The binder covers a largely nonpolar strand surface of a bacterial molybdopterin synthase sulfur carrier subunit, along with neighboring loops and the C-terminal tail. It is a 73-residue minibinder that meets this surface with helices 1 and 3.

Target sequence: MKIELNLYASLARYLPRDAGAPGNRIREVSEGTTILELLHDLQVPMDKVKLIFVNGLHARSDEILREGDRVGVFPPVAGG

Starting binder: GEEEEEEFYNDLFTKILLKIMRVLQEKGLEEAERVFKEELKKIEEEVDDEERKEYMKELLRQGMEWLRDIMEQ

In silico complex, binder last:
């Protein structure tokens, strides 16, 4: 299934330089994949994740992704 | 110390962004835009460290840009 993943600020470095599809924010994931699993596979340290949104709504990392979800992930504003 | 200061600014940003998203859901994009502009001014007034201030403002702008993009779909 396909989802859109936006990693902001310092988190953008964890997006693969994958040029296989138009717009490098589209990710293909297995059905039943959680947000946590997605970020783990991209090697995003969870202590660098402050807020997660799905389709404009605040989300938890253990939520299951669905086809066409638009995910936004924001870091803490200070420190690292 | 620095750890307490960092927690303060992270909590402030979190509250601001969640507020804008709640306003977007409850009152629509026009009101969310108004709140966004008000919150940018609050950051400008309350955050003394210039580098942190500019980073917070830029991150909030990116968040708002993402919200606008979602609404246009």
């Amino acid at each position: 299934m396909k989802i859109e993943l936006n990693l902001y600020a310092s988190l953008a470095r964890y997006l693969p330089r994958d040029a296989g599809a138009p717009g490098n924010r589209i990710r293909e994931v297995s059905e039943g994949t959680t947000i946590l699993e997605l970020l783990h596979d991209l090697q995003v340290p969870m202590d660098k994740v402050k807020l997660i949104f799905v389709n404009g709504l605040h989300a938890r990392s253990d939520e299951i992704l669905r086809e066409g979800d638009r995910v936004g992930v924001f870091p803490p504003v200070a420190g690292g | 110390g620095e750890e307490e200061e960092e927690e303060f600014y992270n909590d402030l940003f979190t509250k601001i962004l969640l507020k804008i998203m709640r306003v977007l859901q409850e009152k629509g994009l026009e009101e969310a835009e108004r709140v966004f502009k008000e919150e940018l001014k609050k950051i400008e007034e309350e955050v003394d460290d210039e580098e942190r201030k500019e980073y917070m403002k830029e991150l909030l702008r990116q968040g708002m840009e993402w919200l606008r993009d979602i609404m246009e779909q």

All structures here are predicted, and all binding changes are computed from them rather than measured. Each mutant is made from and compared with the reference, the best design so far, which is initially the starting binder.

## Mutant 1: R52S and L59E

In helix 3, Arg52 grazes target Ala78, while Leu59 rests on target Phe74 and Pro75. The pair of edits is computed to be unfavorable, and no reliable binding pose emerges. Burying a carboxylate against nonpolar rings is a likely cost, although neither edit is tested alone.

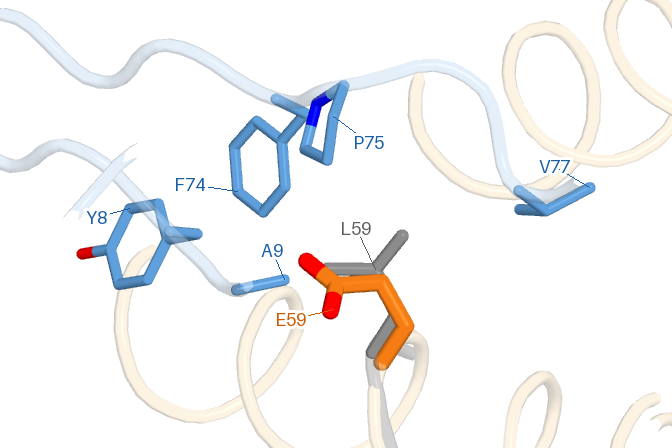
L59E is overlaid on the reference pose, with the old side chain gray, the new one orange, and target residues including Phe74 and Pro75 blue. Dashes in these pictures mark polar contacts in a single prediction; the text follows the consensus of the predictions, so the two can differ.

## Mutant 2: Q62V

Binder Gln62 lies against target Tyr8. Predicted binding is essentially unchanged, so the reference stays. Valine keeps the contact, suggesting that it needs no amide. Elsewhere, binder Asp11 gains a salt bridge to target Lys50, and binder Gln25 leaves target Leu57.

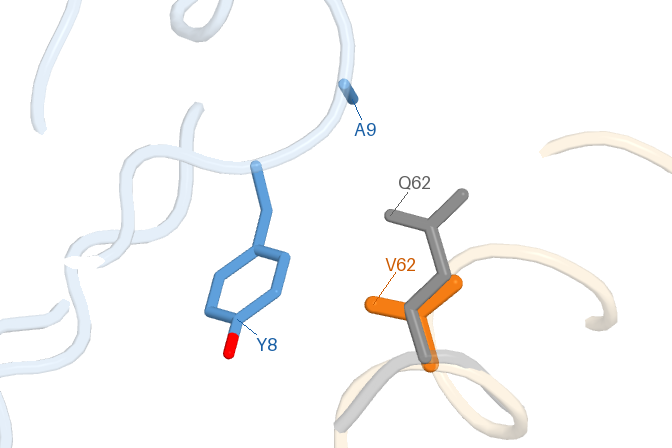
Q62V is shown beside target Tyr8 and Ala9.

## Mutant 3: Q25E

Gln25, in helix 1, touches target Leu57. Glutamate here is computed to be unfavorable, leaving the binder's placement uncertain. Since Q62V loses this contact harmlessly, the added charge is the likelier cause.

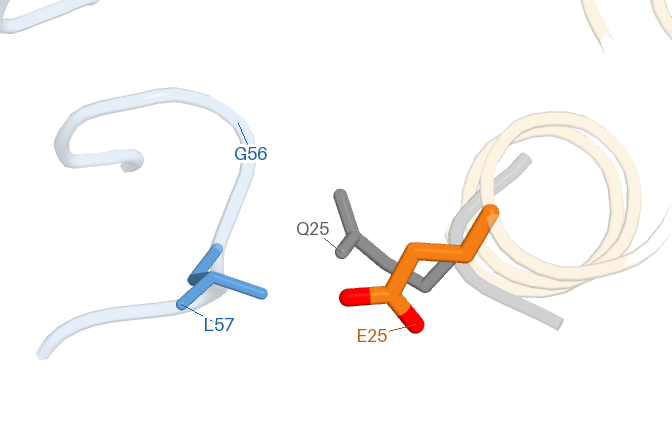
Q25E is shown near target Gly56 and Leu57.

## Mutant 4: F13Y and G63R

Binder Phe13 meets target Val77, and binder Gly63 lies just within reach of target Phe74. Together the edits are computed to be unfavorable, with no dependable pose. Arginine may crowd the interface, or the new hydroxyl may be buried without a partner; the effects cannot be separated.

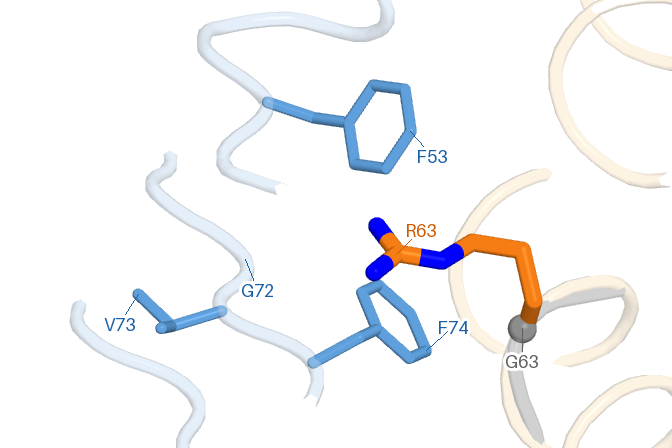
G63R is overlaid on the reference pose near target Phe53 and Phe74.

## Mutant 5: F13A and I70L

These edits alter binder Phe13, against target Val77, and binder Ile70, against target Asn55. The mutant is computed to be unfavorable and cannot be placed reliably. Removing the aromatic ring plausibly leaves a cavity, though I70L could contribute.

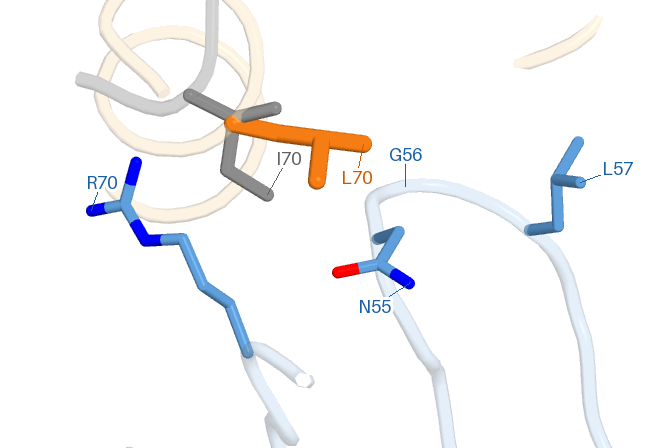
I70L is overlaid on the reference pose near target Asn55 and Arg70.

## Mutant 6: L18M and I70L

Binder Leu18 touches target Leu51, Phe53 and His58, while binder Ile70 meets target Asn55. The computed effect is neutral, and neither edit is kept. Met18 only brushes Phe53 and His58, and Leu70 shifts to target Arg70. Tolerance of I70L here points toward F13A as the previous mutant's problem, without proving it.

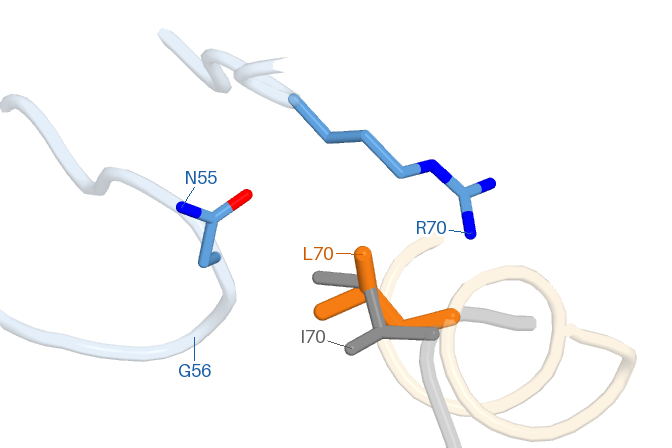
I70L is shown with target Asn55, Gly56 and Arg70.

## Mutant 7: N10K

Binder Asn10 sits against Pro76 and Val77 of the target's tail and hydrogen-bonds to the backbone of Val77 and Ala78. Lysine is computed to be unfavorable, yielding no trustworthy pose. Its long, charged side chain probably cannot reproduce these short-range bonds.

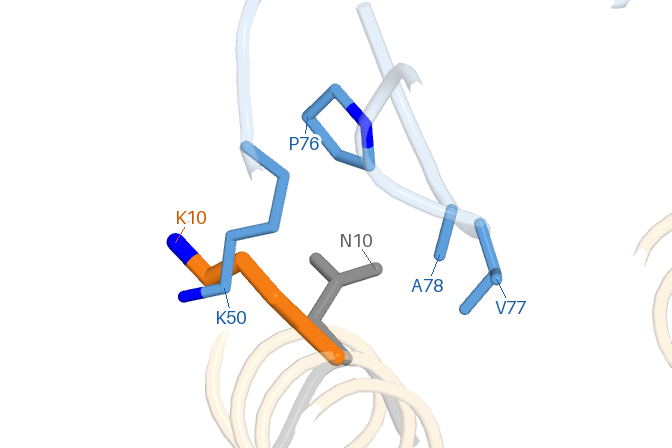
N10K is overlaid on the reference pose near target Lys50, Pro76, Val77 and Ala78.

## Mutant 8: I70M

Ile70, late in helix 3, contacts target Asn55. Methionine makes little difference to predicted binding and is not retained. It reaches target Gly56 and Arg70 as well, but binder Leu17 loses target Leu51, so gains and losses may cancel.

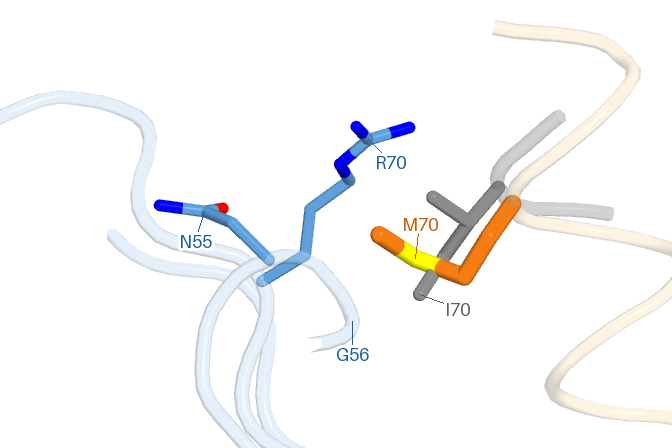
I70M is shown with target Asn55, Gly56 and Arg70.

## Mutant 9: L17K

Binder Leu17 nestles among target Leu51, Phe53 and Phe74. The edit is computed to be unfavorable, and the complex becomes uncertain. A charged amine would probably shed water in this hydrophobic patch with nothing to compensate.

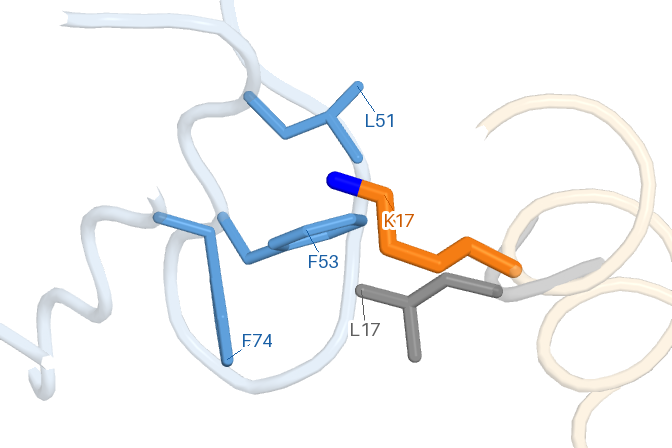
L17K is overlaid on the reference pose among target Leu51, Phe53 and Phe74.

## Mutant 10: N10V

Binder Asn10 hydrogen-bonds to the target backbone at Val77 and Ala78. Replacing it with valine is computed to be unfavorable, with no convincing pose. Valine is compact but has no polar side-chain group; together with N10K, this suggests a need for both short reach and hydrogen bonding.

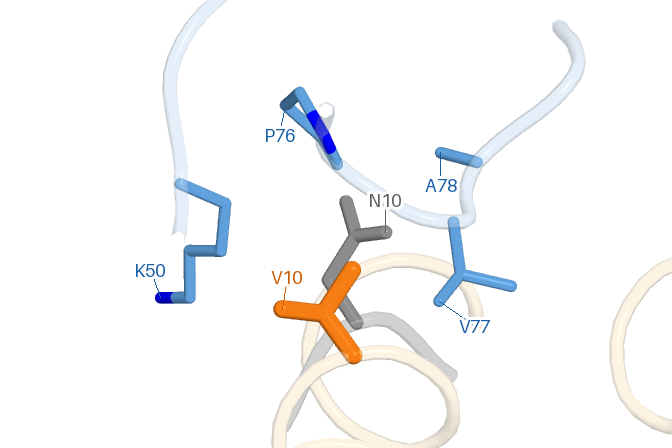
N10V is shown beside target Pro76, Val77 and Ala78.

## Mutant 11: Y55N

Tyr55, in helix 3, leans on target Ala9 and Val77. Asparagine is computed to be favorable, and this mutant becomes the reference. The new residue hardly reaches Val77, but binder Leu59 now meets it, and binder Asp11 pairs with target Lys50. Removing the ring may let the tail settle better; the salt bridge alone is a doubtful explanation, since it also appears with Q62V.

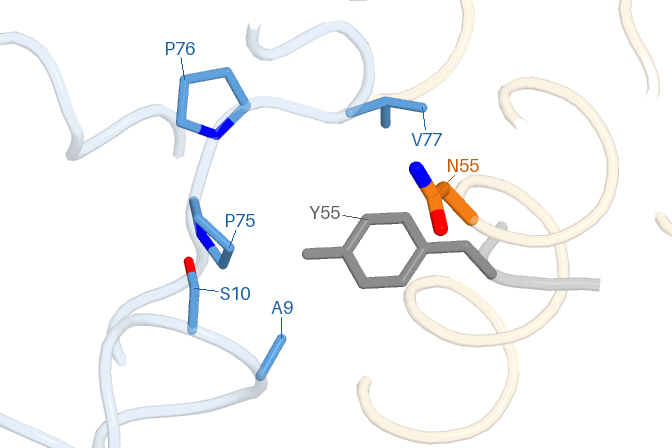
Y55N is shown near target Ala9, Pro76 and Val77.

## Mutant 12: D11N

In the new reference, binder Asp11 forms a salt bridge with target Lys50. The edit is computed to be strongly unfavorable, and no reliable pose remains. Because asparagine is similar in size but neutral, the lost charge is the likely cause.

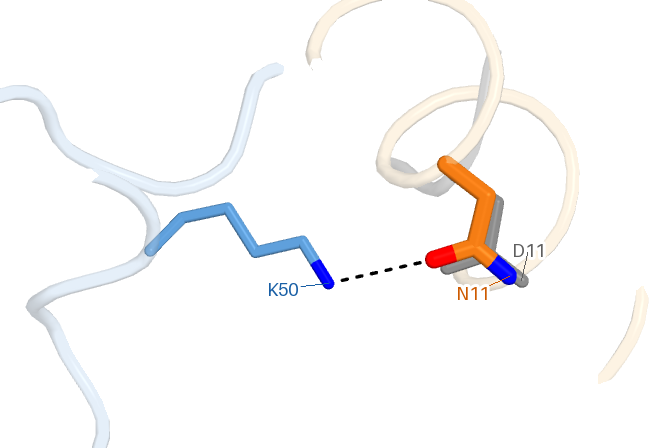
D11N is shown opposite target Lys50.

## Mutant 13: W66Y

Trp66, in helix 3, covers target Asn6, Tyr8, Phe53, Gly56, Val71 and Gly72, and hydrogen-bonds to Tyr8. Tyrosine is computed to be strongly favorable and joins Y55N in the reference. Its ring keeps most of that packing and reaches target Phe74, while its hydroxyl bonds to the target backbone at Asn55, Gly56 and Arg70. Tyrosine appears to suit a site that offers both nonpolar walls and accessible backbone groups.

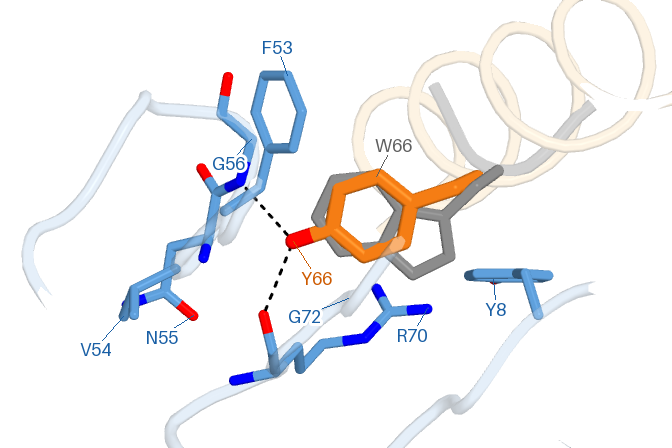
W66Y is shown among target Tyr8, Phe53, Asn55, Gly56 and Arg70.

## Mutant 14: L18T

Binder Leu18 now rests on target Phe53 and His58. Threonine here is computed to be strongly unfavorable. It makes only glancing contact with Phe53, and nearby binder Met21 loses both target residues. Given that methionine is tolerated alongside I70L, the position seems to need a longer nonpolar side chain.

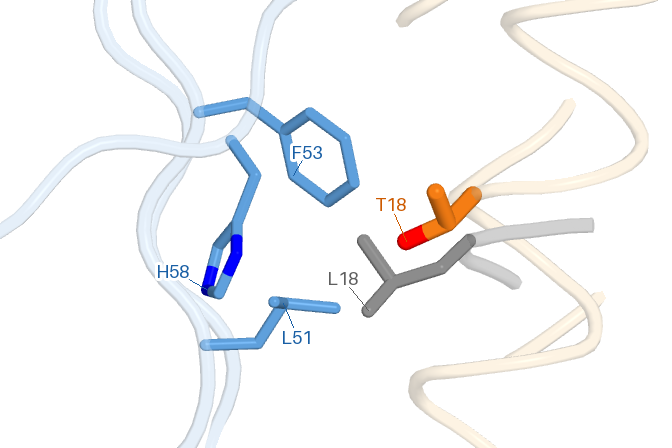
L18T is shown with target Leu51, Phe53 and His58.

## Mutant 15: N55I

Binder Asn55 now hydrogen-bonds to the backbone of target Ala78. Predicted binding holds level with isoleucine, so asparagine stays. Ile55 lies against target Val77, apparently trading a polar contact for a comparable nonpolar one.

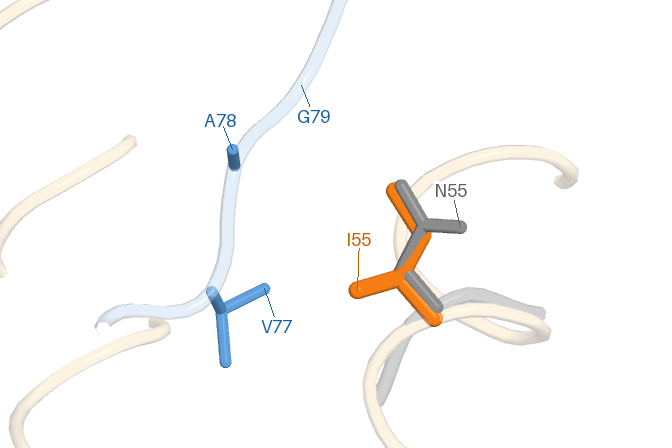
N55I is shown beside target Val77, Ala78 and Gly79.

## Mutant 16: N10S and Q62E

Binder Asn10 touches target Pro76 and Val77 and bonds to the latter's backbone. Binder Gln62 touches target Tyr8 and bonds to the backbone of target Ala9. The combination is computed to be favorable, and both edits enter the reference.

Ser10 preserves the Val77 bond and contacts target Lys50 and Pro76, consistent with a preference for short polar residues. Glu62 keeps Tyr8 but loses the Ala9 bond, while binder Phe13 and Leu17 gain target Phe74. Closer seating of helix 1 may explain the gain, but neither edit can be credited alone.

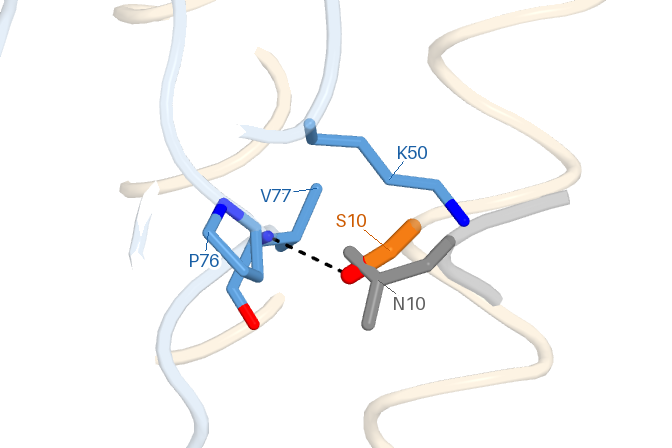
N10S is shown with target Lys50, Pro76 and Val77.

## Mutant 17: Y66V

Binder Tyr66 fills the site around target Tyr8 and Phe53, bonding to the backbone of target Asn55, Gly56 and Arg70. Valine is computed to be strongly unfavorable, leaving no credible pose. It presumably can neither fill the space nor replace the hydroxyl's bonds.

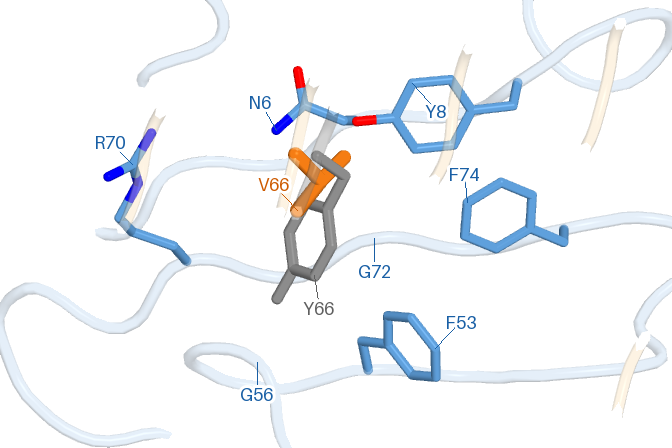
Y66V is shown among target Tyr8, Phe53, Gly56 and Arg70.

## Mutant 18: R52F

Binder Arg52 touches Gly79 near the target's C terminus. The edit is computed to be neutral and is not kept. Phenylalanine spreads across target Val77, Ala78 and Gly79, but extra contact with a probably mobile tail end may be worth little.

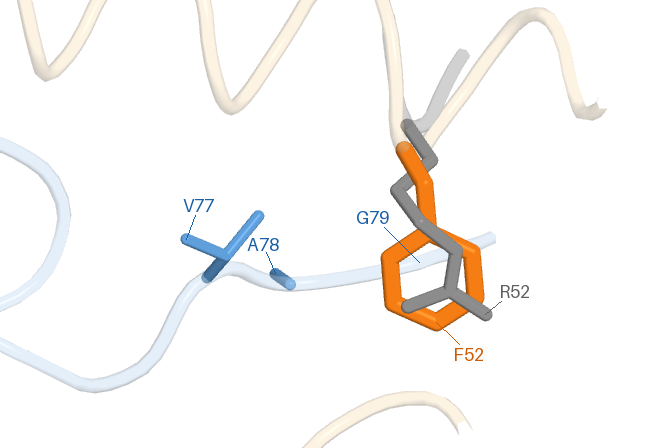
R52F is shown along target Val77, Ala78 and Gly79.

## Mutant 19: Q25R and R52F

Binder Gln25 meets target Leu57, and binder Arg52 meets target Gly79. Computed binding scarcely changes, and the reference stands. Phe52 again covers the tail, while binder Arg25 only skims Leu57. As R52F alone is neutral, position 25 appears to accept arginine, unlike glutamate in the starting design.

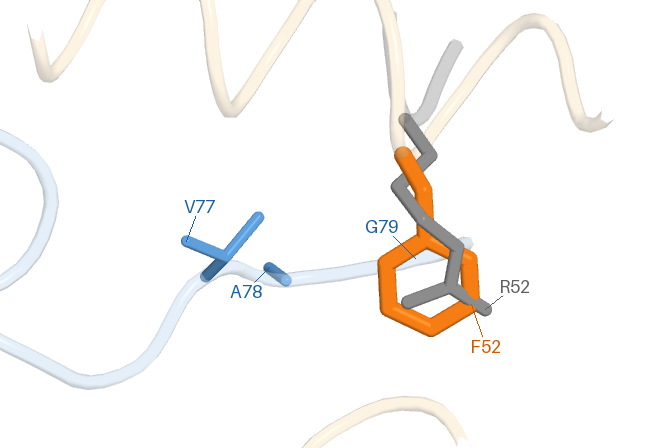
R52F in the double mutant is shown with target Val77, Ala78 and Gly79.

## What the predictions favor

The best design is mutant 16, which carries N10S, Y55N, Q62E and W66Y. Its interface is confidently modelled, and its predicted binding is far more favorable than that of the starting binder.

Final binder: GEEEEEEFYSDLFTKILLKIMRVLQEKGLEEAERVFKEELKKIEEEVDDEERKENMKELLREGMEYLRDIMEQ

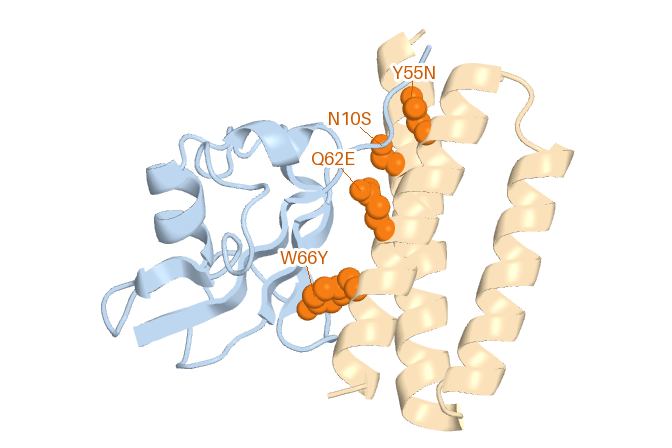
The final complex is shown with the target pale blue, the binder pale orange, and side chains that differ from the start as orange spheres.

The predictions favor a hydrophobic center, with binder Phe13, Leu17, Leu18, Met21 and Leu59 covering the patch formed by target Leu51, Phe53, Phe74 and Val77. Around it, they favor specific polar partners. Tyrosine at binder position 66 combines aromatic packing with backbone hydrogen bonds, a short polar residue such as serine or asparagine at 10 holds the tail's backbone, and aspartate at 11 pairs with target Lys50.

At binder position 55, asparagine is preferred to tyrosine, and isoleucine does about as well. Positions 52, 62 and 70 accept some variation, and added contacts at 52 or 70 bring no predicted gain. The substitutions to avoid are lysine at 17, threonine at 18, lysine or valine at 10, a neutral amide at 11, glutamate at 25 and loss of the ring at 66. Paired edits also argue, less firmly, against altering Phe13, placing a charge at 59 or putting arginine at 63.